Researcher: The target is dephospho-CoA kinase from Actinomycetes, and the site is a mostly helical surface with adjoining loops. The binder is a nanobody.

Target sequence: MLRMGLTGGIGSGKSTVAGLLAARGAWIVDADRIAREVVEPGTPGLAAVVEAFGPGVLTAEGTLDRPALAAIVFADPAARATLDGIVHPLVRARAAEVVAAAPPDAVVVQDVPLLVETGQAASYDLVLVVETDPETRVRRLVQRGLTEDDARARIAAQATDEQRRAVADVVLDNSGTAAELEAQVERFWAERVAPALR

Starting nanobody: ELQLVESGGGLVQAGGSLTVSCAASGFTVSTSLVGWSRQAPGKERELVAAILGPGHINYADTVKGRFTISRDNAKNTLYLQMNSLKPEDTAMYYCAKAYSHLFDLTYYWGQGTQVTVSG

This is the structural model for those sequences.
């Protein structure tokens, strides 16, 4: 089993690279999807969150009211730590189950948006970083409904490209065409992934 | 250029009232998770109030019923109305904006405005 960490700044097109790796047979572990899953209705995670923060964190439909919970933990380190203490173990356990369900010779890609910020680089056999030029990242975020200044502020709040490069085994450049990105993924797979599976 | 500029702090007697404001630029207050925290000397920073849209307001237990968070969308400004002030409310009051990831919240902070409650 080859375990890869996939990261990149907001607006870099990390999901596009994940799709290209999946098309080549990689087993994708999506941490954001798992984080939502572990607190869905009927889960021990949602029950624990409601016990810790009260029923005001539920919508009328019994789902987690994410805005309500975000307002409760806003700028409150103790509340933040309580939430993380519930969710992080559940996400780790669920991610381990997904990895265990993969074939023994699988290429597993864990999508970790804050890999550098959380110091997780050493956890993987390979760290793959997706980069895109700053103005393209801003443009993509504005298309998603952010103001330009909010987009730039979110970019500035994350690790720099230099910090990501410092832990990267491979950097993919998504500033060009889709064909250029796909060619980079193909070369990366042939040079770094396929040999490790032999 | 994202900016958060607090104002309106000052000295007030116990039982009095004060409003602090936070002028925001570079983002839209009405669609953002924003709020107030405070830090008294020698203490950790603590939540005072947070707001995301009309239906999601949270207050610290220590200020419920006395403090009101509100927005003026036309001025892109966040307010904290503080009534029935106590000496324990003496602190530096900070305006903040959160980014959107519930499980990876990070904050952009203002410089703060001092509120001092005497008596």
């Amino acid at each position: 089993m080859l375990r890869m960490g996939l990261t990149g700044g907001i607006g870099s097109g990390k999901s596009t690279v994940a799709g290209l790796l999946a098309a080549r047979g990689a087993w994708i572990v999506d941490a954001d999807r798992i984080a939502r899953e572990v607190v869905e209705p009927g889960t021990p995670g949602l029950a624990a969150v409601v016990e810790a923060f009260g029923p005001g964190v539920l919508t009328a439909e019994g789902t987690l009211d994410r805005p309500a919970l975000a307002a409760i933990v806003f700028a409150d380190p103790a509340a933040r730590a309580t939430l993380d203490g519930i969710v992080h173990p559940l996400v780790r356990a669920r991610a381990a189950e997904v990895v265990a369900a993969a074939p023994p010779d699988a290429v597993v890609v864990q999508d970790v948006p804050l890999l550098v910020e959380t110091g997780q680089a050493a956890s993987y056999d390979l760290v793959l970083v997706v980069e895109t030029d700053p103005e393209t990242r801003v443009r993509r975020l504005v298309q998603r409904g952010l103001t330009e200044d909010d987009a730039r502020a979110r970019i500035a709040a994350q690790a720099t490209d230099e910090q990501r490069r410092a832990v990267a085994d491979v950097v993919l450049d998504n500033s060009g065409t889709a064909a250029e990105l796909e060619a980079q993924v193909e070369r990366f797979w042939a040079e770094r992934v396929a040999p490790a599976l032999r | 250029e994202l900016q958060l500029v607090e104002s309106g702090g000052g000295l007030v007697q116990a039982g009095g009232s004060l409003t602090v404001s936070c002028a925001a630029s570079g983002f839209t207050v009405s669609t953002s998770l924003v709020g107030w925290s405070r830090q008294a000397p020698g203490k950790e920073r603590e939540l005072v109030a947070a707001i995301l849209g009309p239906g999601h307001i949270n207050y610290a237990d220590t200020v419920k019923g006395r403090f009101t968070i509100s927005r003026d969308n036309a001025k892109n400004t966040l307010y904290l109305q503080m009534n029935s002030l106590k000496p324990e409310d003496t602190a530096m009051y900070y305006c903040a904006k959160a980014y959107s990831h519930l499980f990876d919240l990070t904050y952009y902070w203002g410089q703060g405005t001092q509120v001092t409650v005497s008596g």

Modeller: All the structures, and the consequences of every substitution, come from computational prediction rather than measurement. Numbering runs sequentially along each chain, without an antibody scheme. Each step is compared with the parent sequence, the best design up to that point.

Researcher: In the binder's CDR2, Leu52 rests against target Pro67. What does L52T do?

Modeller: Predicted affinity is about unchanged, so the parent sequence stays. Threonine still touches Pro67, which suggests that this contact doesn't require leucine.

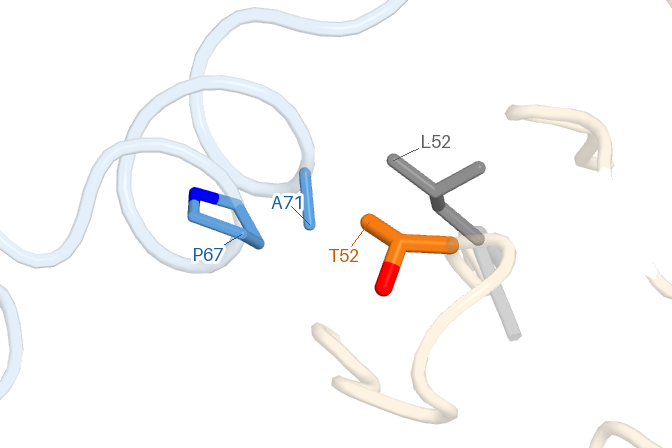
L52T near target Pro67 and Ala71, with the old side chain gray, the new one orange and target residues blue. Here and below, any dashes link polar atoms that lie close in one sampled model; the text counts only contacts that most of the models share.

Researcher: Binder His56, also in CDR2, hydrogen-bonds to target Asp65 and lies against Pro67 and Ala68. What about H56F?

Modeller: The predicted effect is negative, and histidine stays. The variant can't be placed reliably, but a plausible reason is that phenylalanine offers no polar group to the charged Asp65.

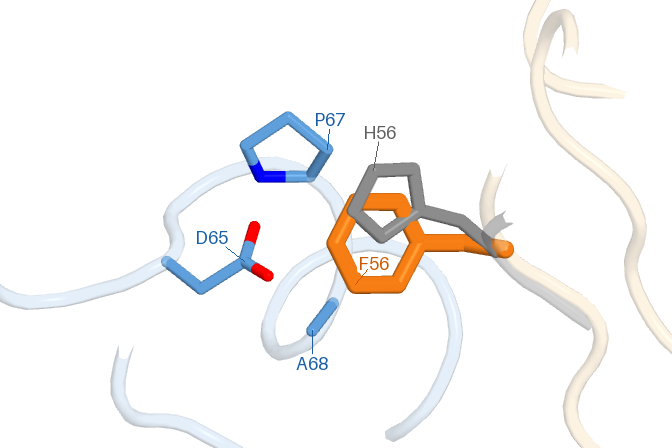
H56F laid onto the earlier design's pose, with target Asp65, Pro67 and Ala68.

Researcher: In CDR3, Leu102 touches target Leu69, Ala70 and Leu83, and its backbone hydrogen-bonds to Arg80. How does L102V fare?

Modeller: It is level by the score and isn't kept. Valine trades Leu83 for Arg66 and retains the rest, so a shorter aliphatic side chain seems adequate.

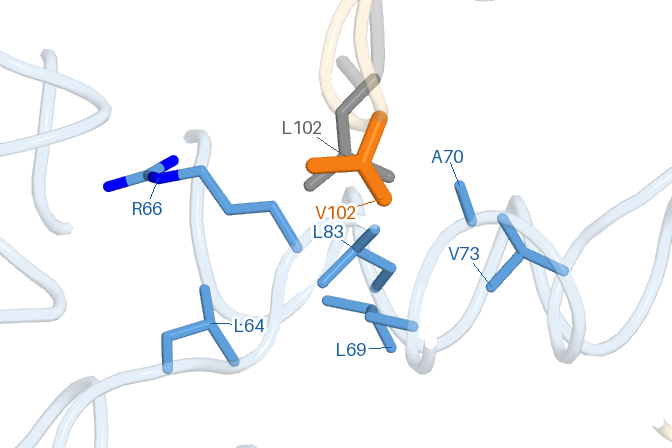
L102V among target Leu64, Arg66, Leu69, Ala70, Val73 and Leu83.

Researcher: Back at binder Leu52, against target Pro67, what happens with L52S?

Modeller: There is a large predicted gain, and this becomes the parent sequence. Serine keeps the Pro67 contact, and binder Pro54 now meets that proline too. A small, unbranched residue may let CDR2 settle against the helix in a way that branched leucine and threonine don't.

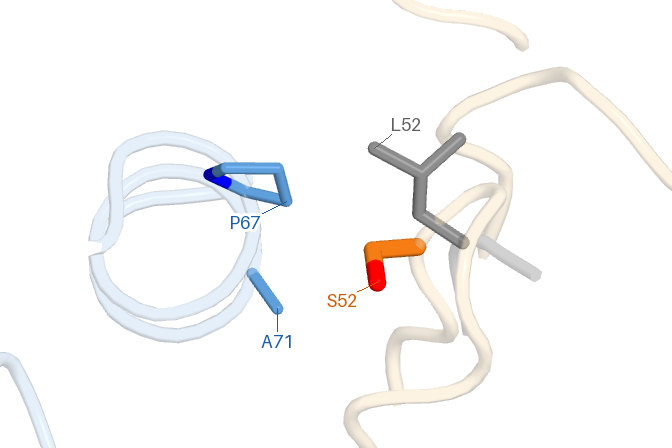
L52S beside target Pro67 and Ala71.

Researcher: Tyr107 in CDR3 leans on target Phe74 and hydrogen-bonds to the backbone of Ala75. What does Y107W give?

Modeller: A far poorer predicted binder, so tyrosine stays. No dependable binding arrangement emerges. Tryptophan is bulkier and lacks the hydroxyl, so it probably can't reproduce tyrosine's fit against this loop.

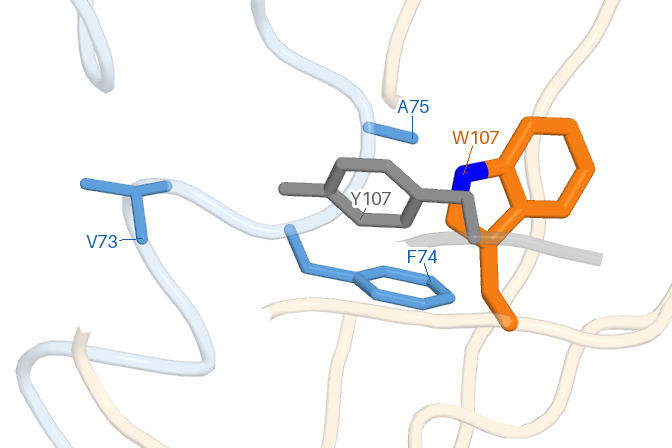
Y107W with target Val73, Phe74 and Ala75.

Researcher: And H56N, replacing the binder histidine that bonds to target Asp65 and touches Pro67 and Ala68?

Modeller: The predicted effect is neutral, and the parent sequence stands. Asparagine keeps the packing but loses the Asp65 bond, while binder Tyr99 gains one to target Asp150. The Asp65 bond may be dispensable, or the new one may compensate.

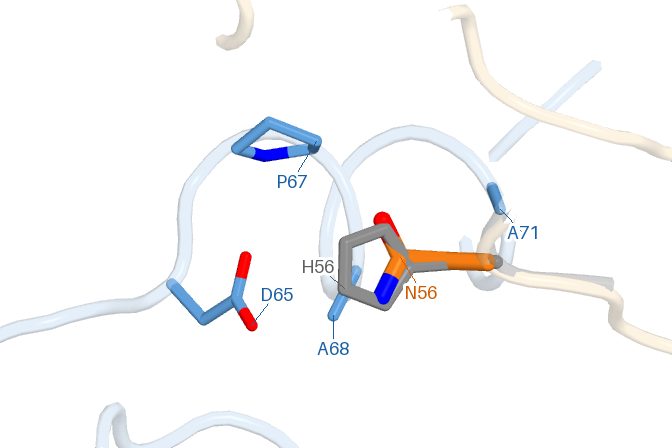
H56N near target Asp65, Pro67, Ala68 and Ala71.

Researcher: What if that histidine by target Asp65 becomes arginine, H56R?

Modeller: Predicted affinity holds steady, so it isn't adopted. Arginine forms a salt bridge with Asp65 and still meets Pro67 and Ala68, but binder Asn58 loses its bond to the backbone of target Ile72. Taken together, the variants suggest that polarity matters more here than charge.

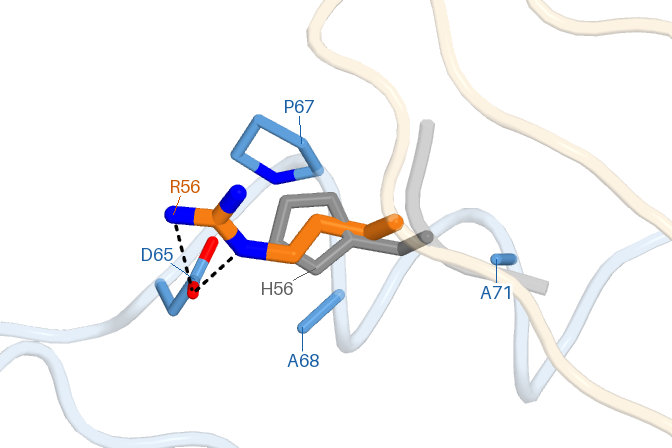
H56R with target Asp65, Pro67, Ala68 and Ala71.

Researcher: That CDR2 residue, Asn58, lies against target Ala71 and Ile72 and hydrogen-bonds to the backbone of both. What follows from N58F?

Modeller: Predicted affinity falls sharply, and the substitution is dropped. The modelled complex is too uncertain to read contacts from. A large nonpolar ring would likely crowd those backbone groups while leaving them without a partner.

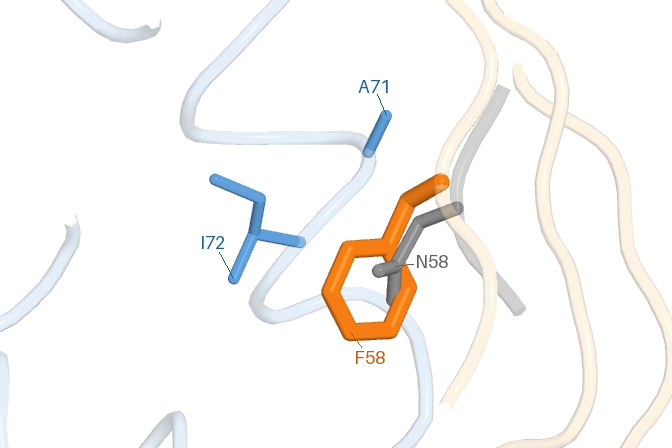
N58F beside target Ala71 and Ile72.

Researcher: Tyr99 in CDR3 covers target Ala153, Arg154 and Ala157. How does Y99W compare?

Modeller: It is an equivalent predicted binder, and tyrosine remains. Tryptophan touches Ala153 and Arg154 but not Ala157, so the larger ring apparently adds nothing useful on this helix.

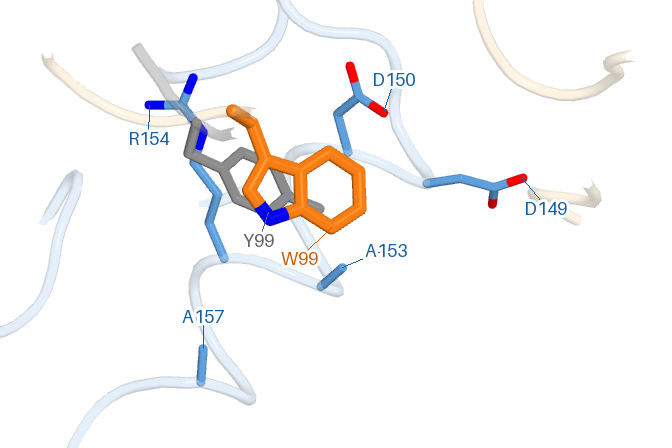
Y99W with target Asp149, Asp150, Ala153, Arg154 and Ala157.

Researcher: Pro54 in CDR2 touches target Pro67. What is the effect of P54K?

Modeller: Neither a predicted gain nor a loss, so proline stays. Lysine also reaches Pro67, while binder Leu2 loses contact with target Ala153. Proline's rigid ring doesn't appear essential.

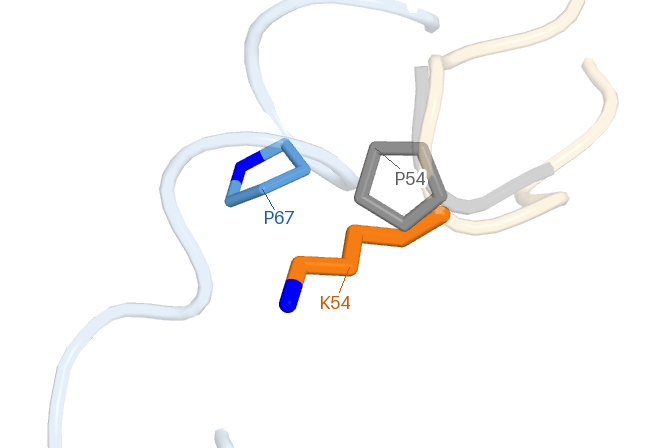
P54K next to target Pro67.

Researcher: Ala50 in CDR2 sits against target Ala71 and Phe74. What about A50M?

Modeller: It is inferior by the score and is set aside. Methionine touches only Phe74, and the binder shifts. Its Leu33 loses target Ala70 and Phe74, and its Leu47 loses Asp76. Binder Tyr99, His101 and Leu102 pick up target Asp150, Leu114 and Asp32 respectively, evidently without making up the difference. The longer side chain probably disrupts the close fit around Phe74.

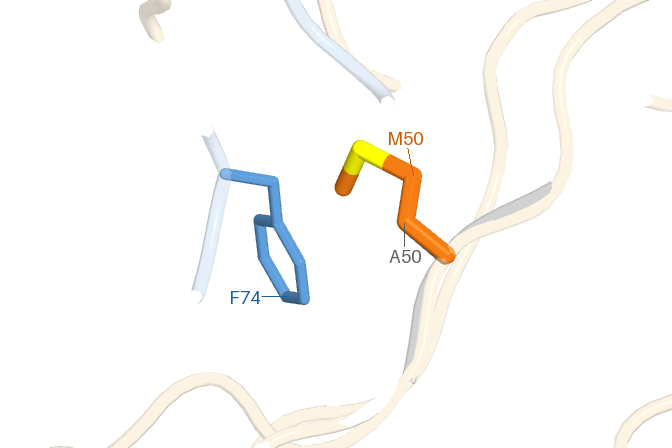
A50M at target Phe74, with the old binder laid onto the new pose.

Researcher: Binder Leu102 now contacts target Arg66 as well as Leu69, Ala70 and Leu83. What does L102I do?

Modeller: Predicted affinity hardly moves, and leucine is retained. Isoleucine gives up Arg66 but keeps the others and the backbone bond to Arg80. As with valine, the exact aliphatic shape seems unimportant.

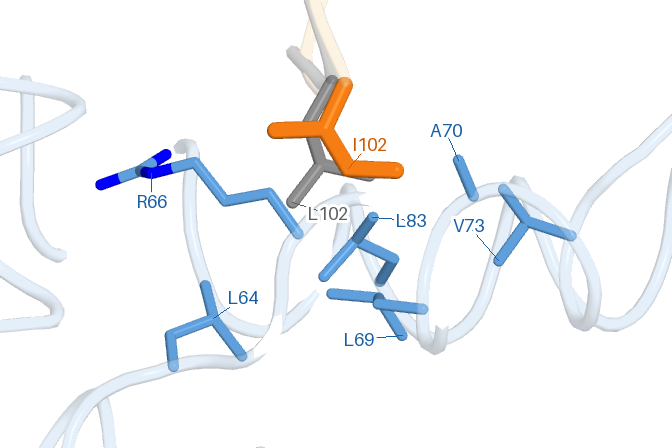
L102I among target Leu64, Arg66, Leu69, Ala70, Val73 and Leu83.

Researcher: How about N58H, at the binder asparagine bonded to the backbone of target Ala71 and Ile72?

Modeller: It is comparable by the score, leaving the parent sequence in place. Histidine touches both residues without either hydrogen bond. Lost bonds alone are therefore unlikely to explain the phenylalanine result; histidine may be tolerated because it is smaller and polar.

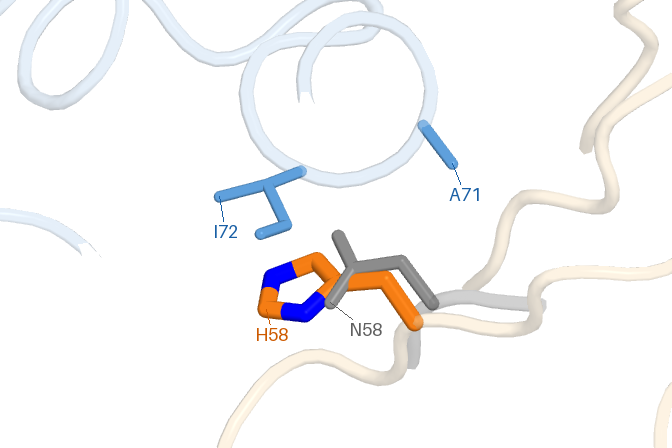
N58H beside target Ala71 and Ile72.

Researcher: Asp104 in CDR3 rests on target Leu114. What comes of D104L?

Modeller: Predicted affinity rises, and this becomes the parent sequence. Leucine contacts both Leu114 and Thr118, and a nonpolar side chain plausibly suits that patch better than a carboxylate, which is costly to shield from water.

Other contacts move too and may contribute. Binder Leu47 gains a backbone-to-backbone hydrogen bond with target Ala75, binder Tyr99 bonds to Asp150, and binder Leu102 gains Asp32 while losing Arg66. Binder Ala50 and Ala96 lose target Ala71 and Phe74 respectively.

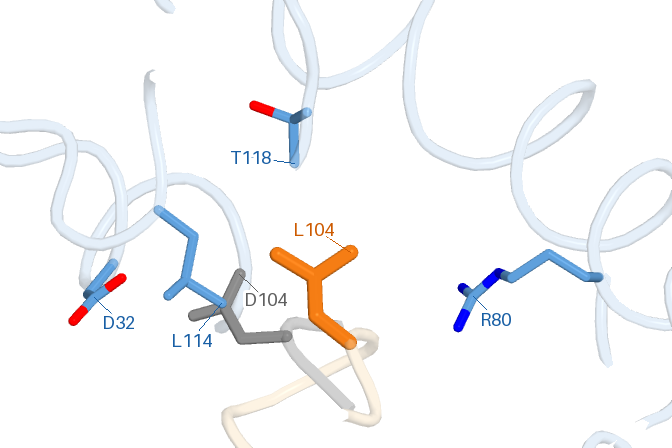
D104L with target Asp32, Arg80, Leu114 and Thr118.

Researcher: In CDR1, Leu33 meets target Ala70, Ala71 and Phe74. How does L33W turn out?

Modeller: This step brings a large predicted loss, so leucine stays. The variant has no trustworthy placement on the target. Tryptophan is probably too big for the space between the helix and Phe74.

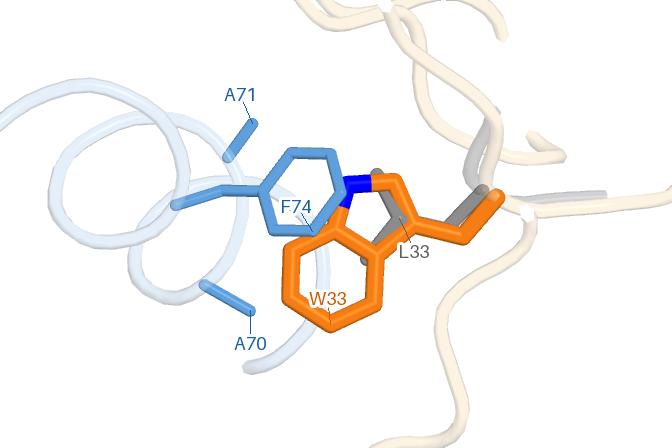
L33W against target Ala70, Ala71 and Phe74.

Researcher: Which design ranks highest overall?

Modeller: The one carrying L52S and D104L. It is a far better predicted binder than the start, though its modelled interface is only moderately confident.

Its sequence: ELQLVESGGGLVQAGGSLTVSCAASGFTVSTSLVGWSRQAPGKERELVAAISGPGHINYADTVKGRFTISRDNAKNTLYLQMNSLKPEDTAMYYCAKAYSHLFLLTYYWGQGTQVTVSG

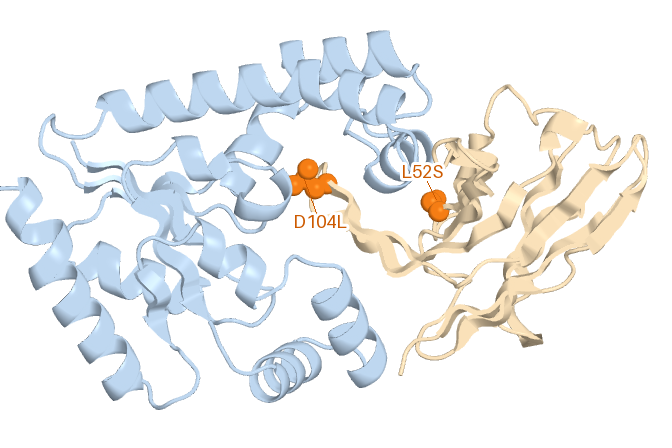
The whole final complex, with the target pale blue, the binder pale orange and the side chains changed by L52S and D104L as orange spheres.

Researcher: What does this target want from a binder?

Modeller: The predictions favor a close fit around target Phe74, supplied by binder Leu33, Leu47, Ala50, Ala98, Leu105 and Tyr107. Extra bulk there is best avoided, since tryptophan at 33 or 107 and methionine at 50 all bring predicted losses.

Along the target stretch from Asp65 to Ile72, they favor a small serine at binder position 52 and polar side chains at 56 and 58. Histidine, asparagine or arginine serves at 56, and asparagine or histidine at 58, while phenylalanine is disfavored at both.

In CDR3, they favor leucine over aspartate at 104, facing target Leu114 and Thr118. Binder Phe103 sits among hydrophobic target residues including Val39, Leu69, Leu83 and Val87, though no step tests it. Binder positions 54, 99 and 102 look more permissive, accepting lysine, another aromatic and other branched aliphatics respectively, with little change in predicted affinity.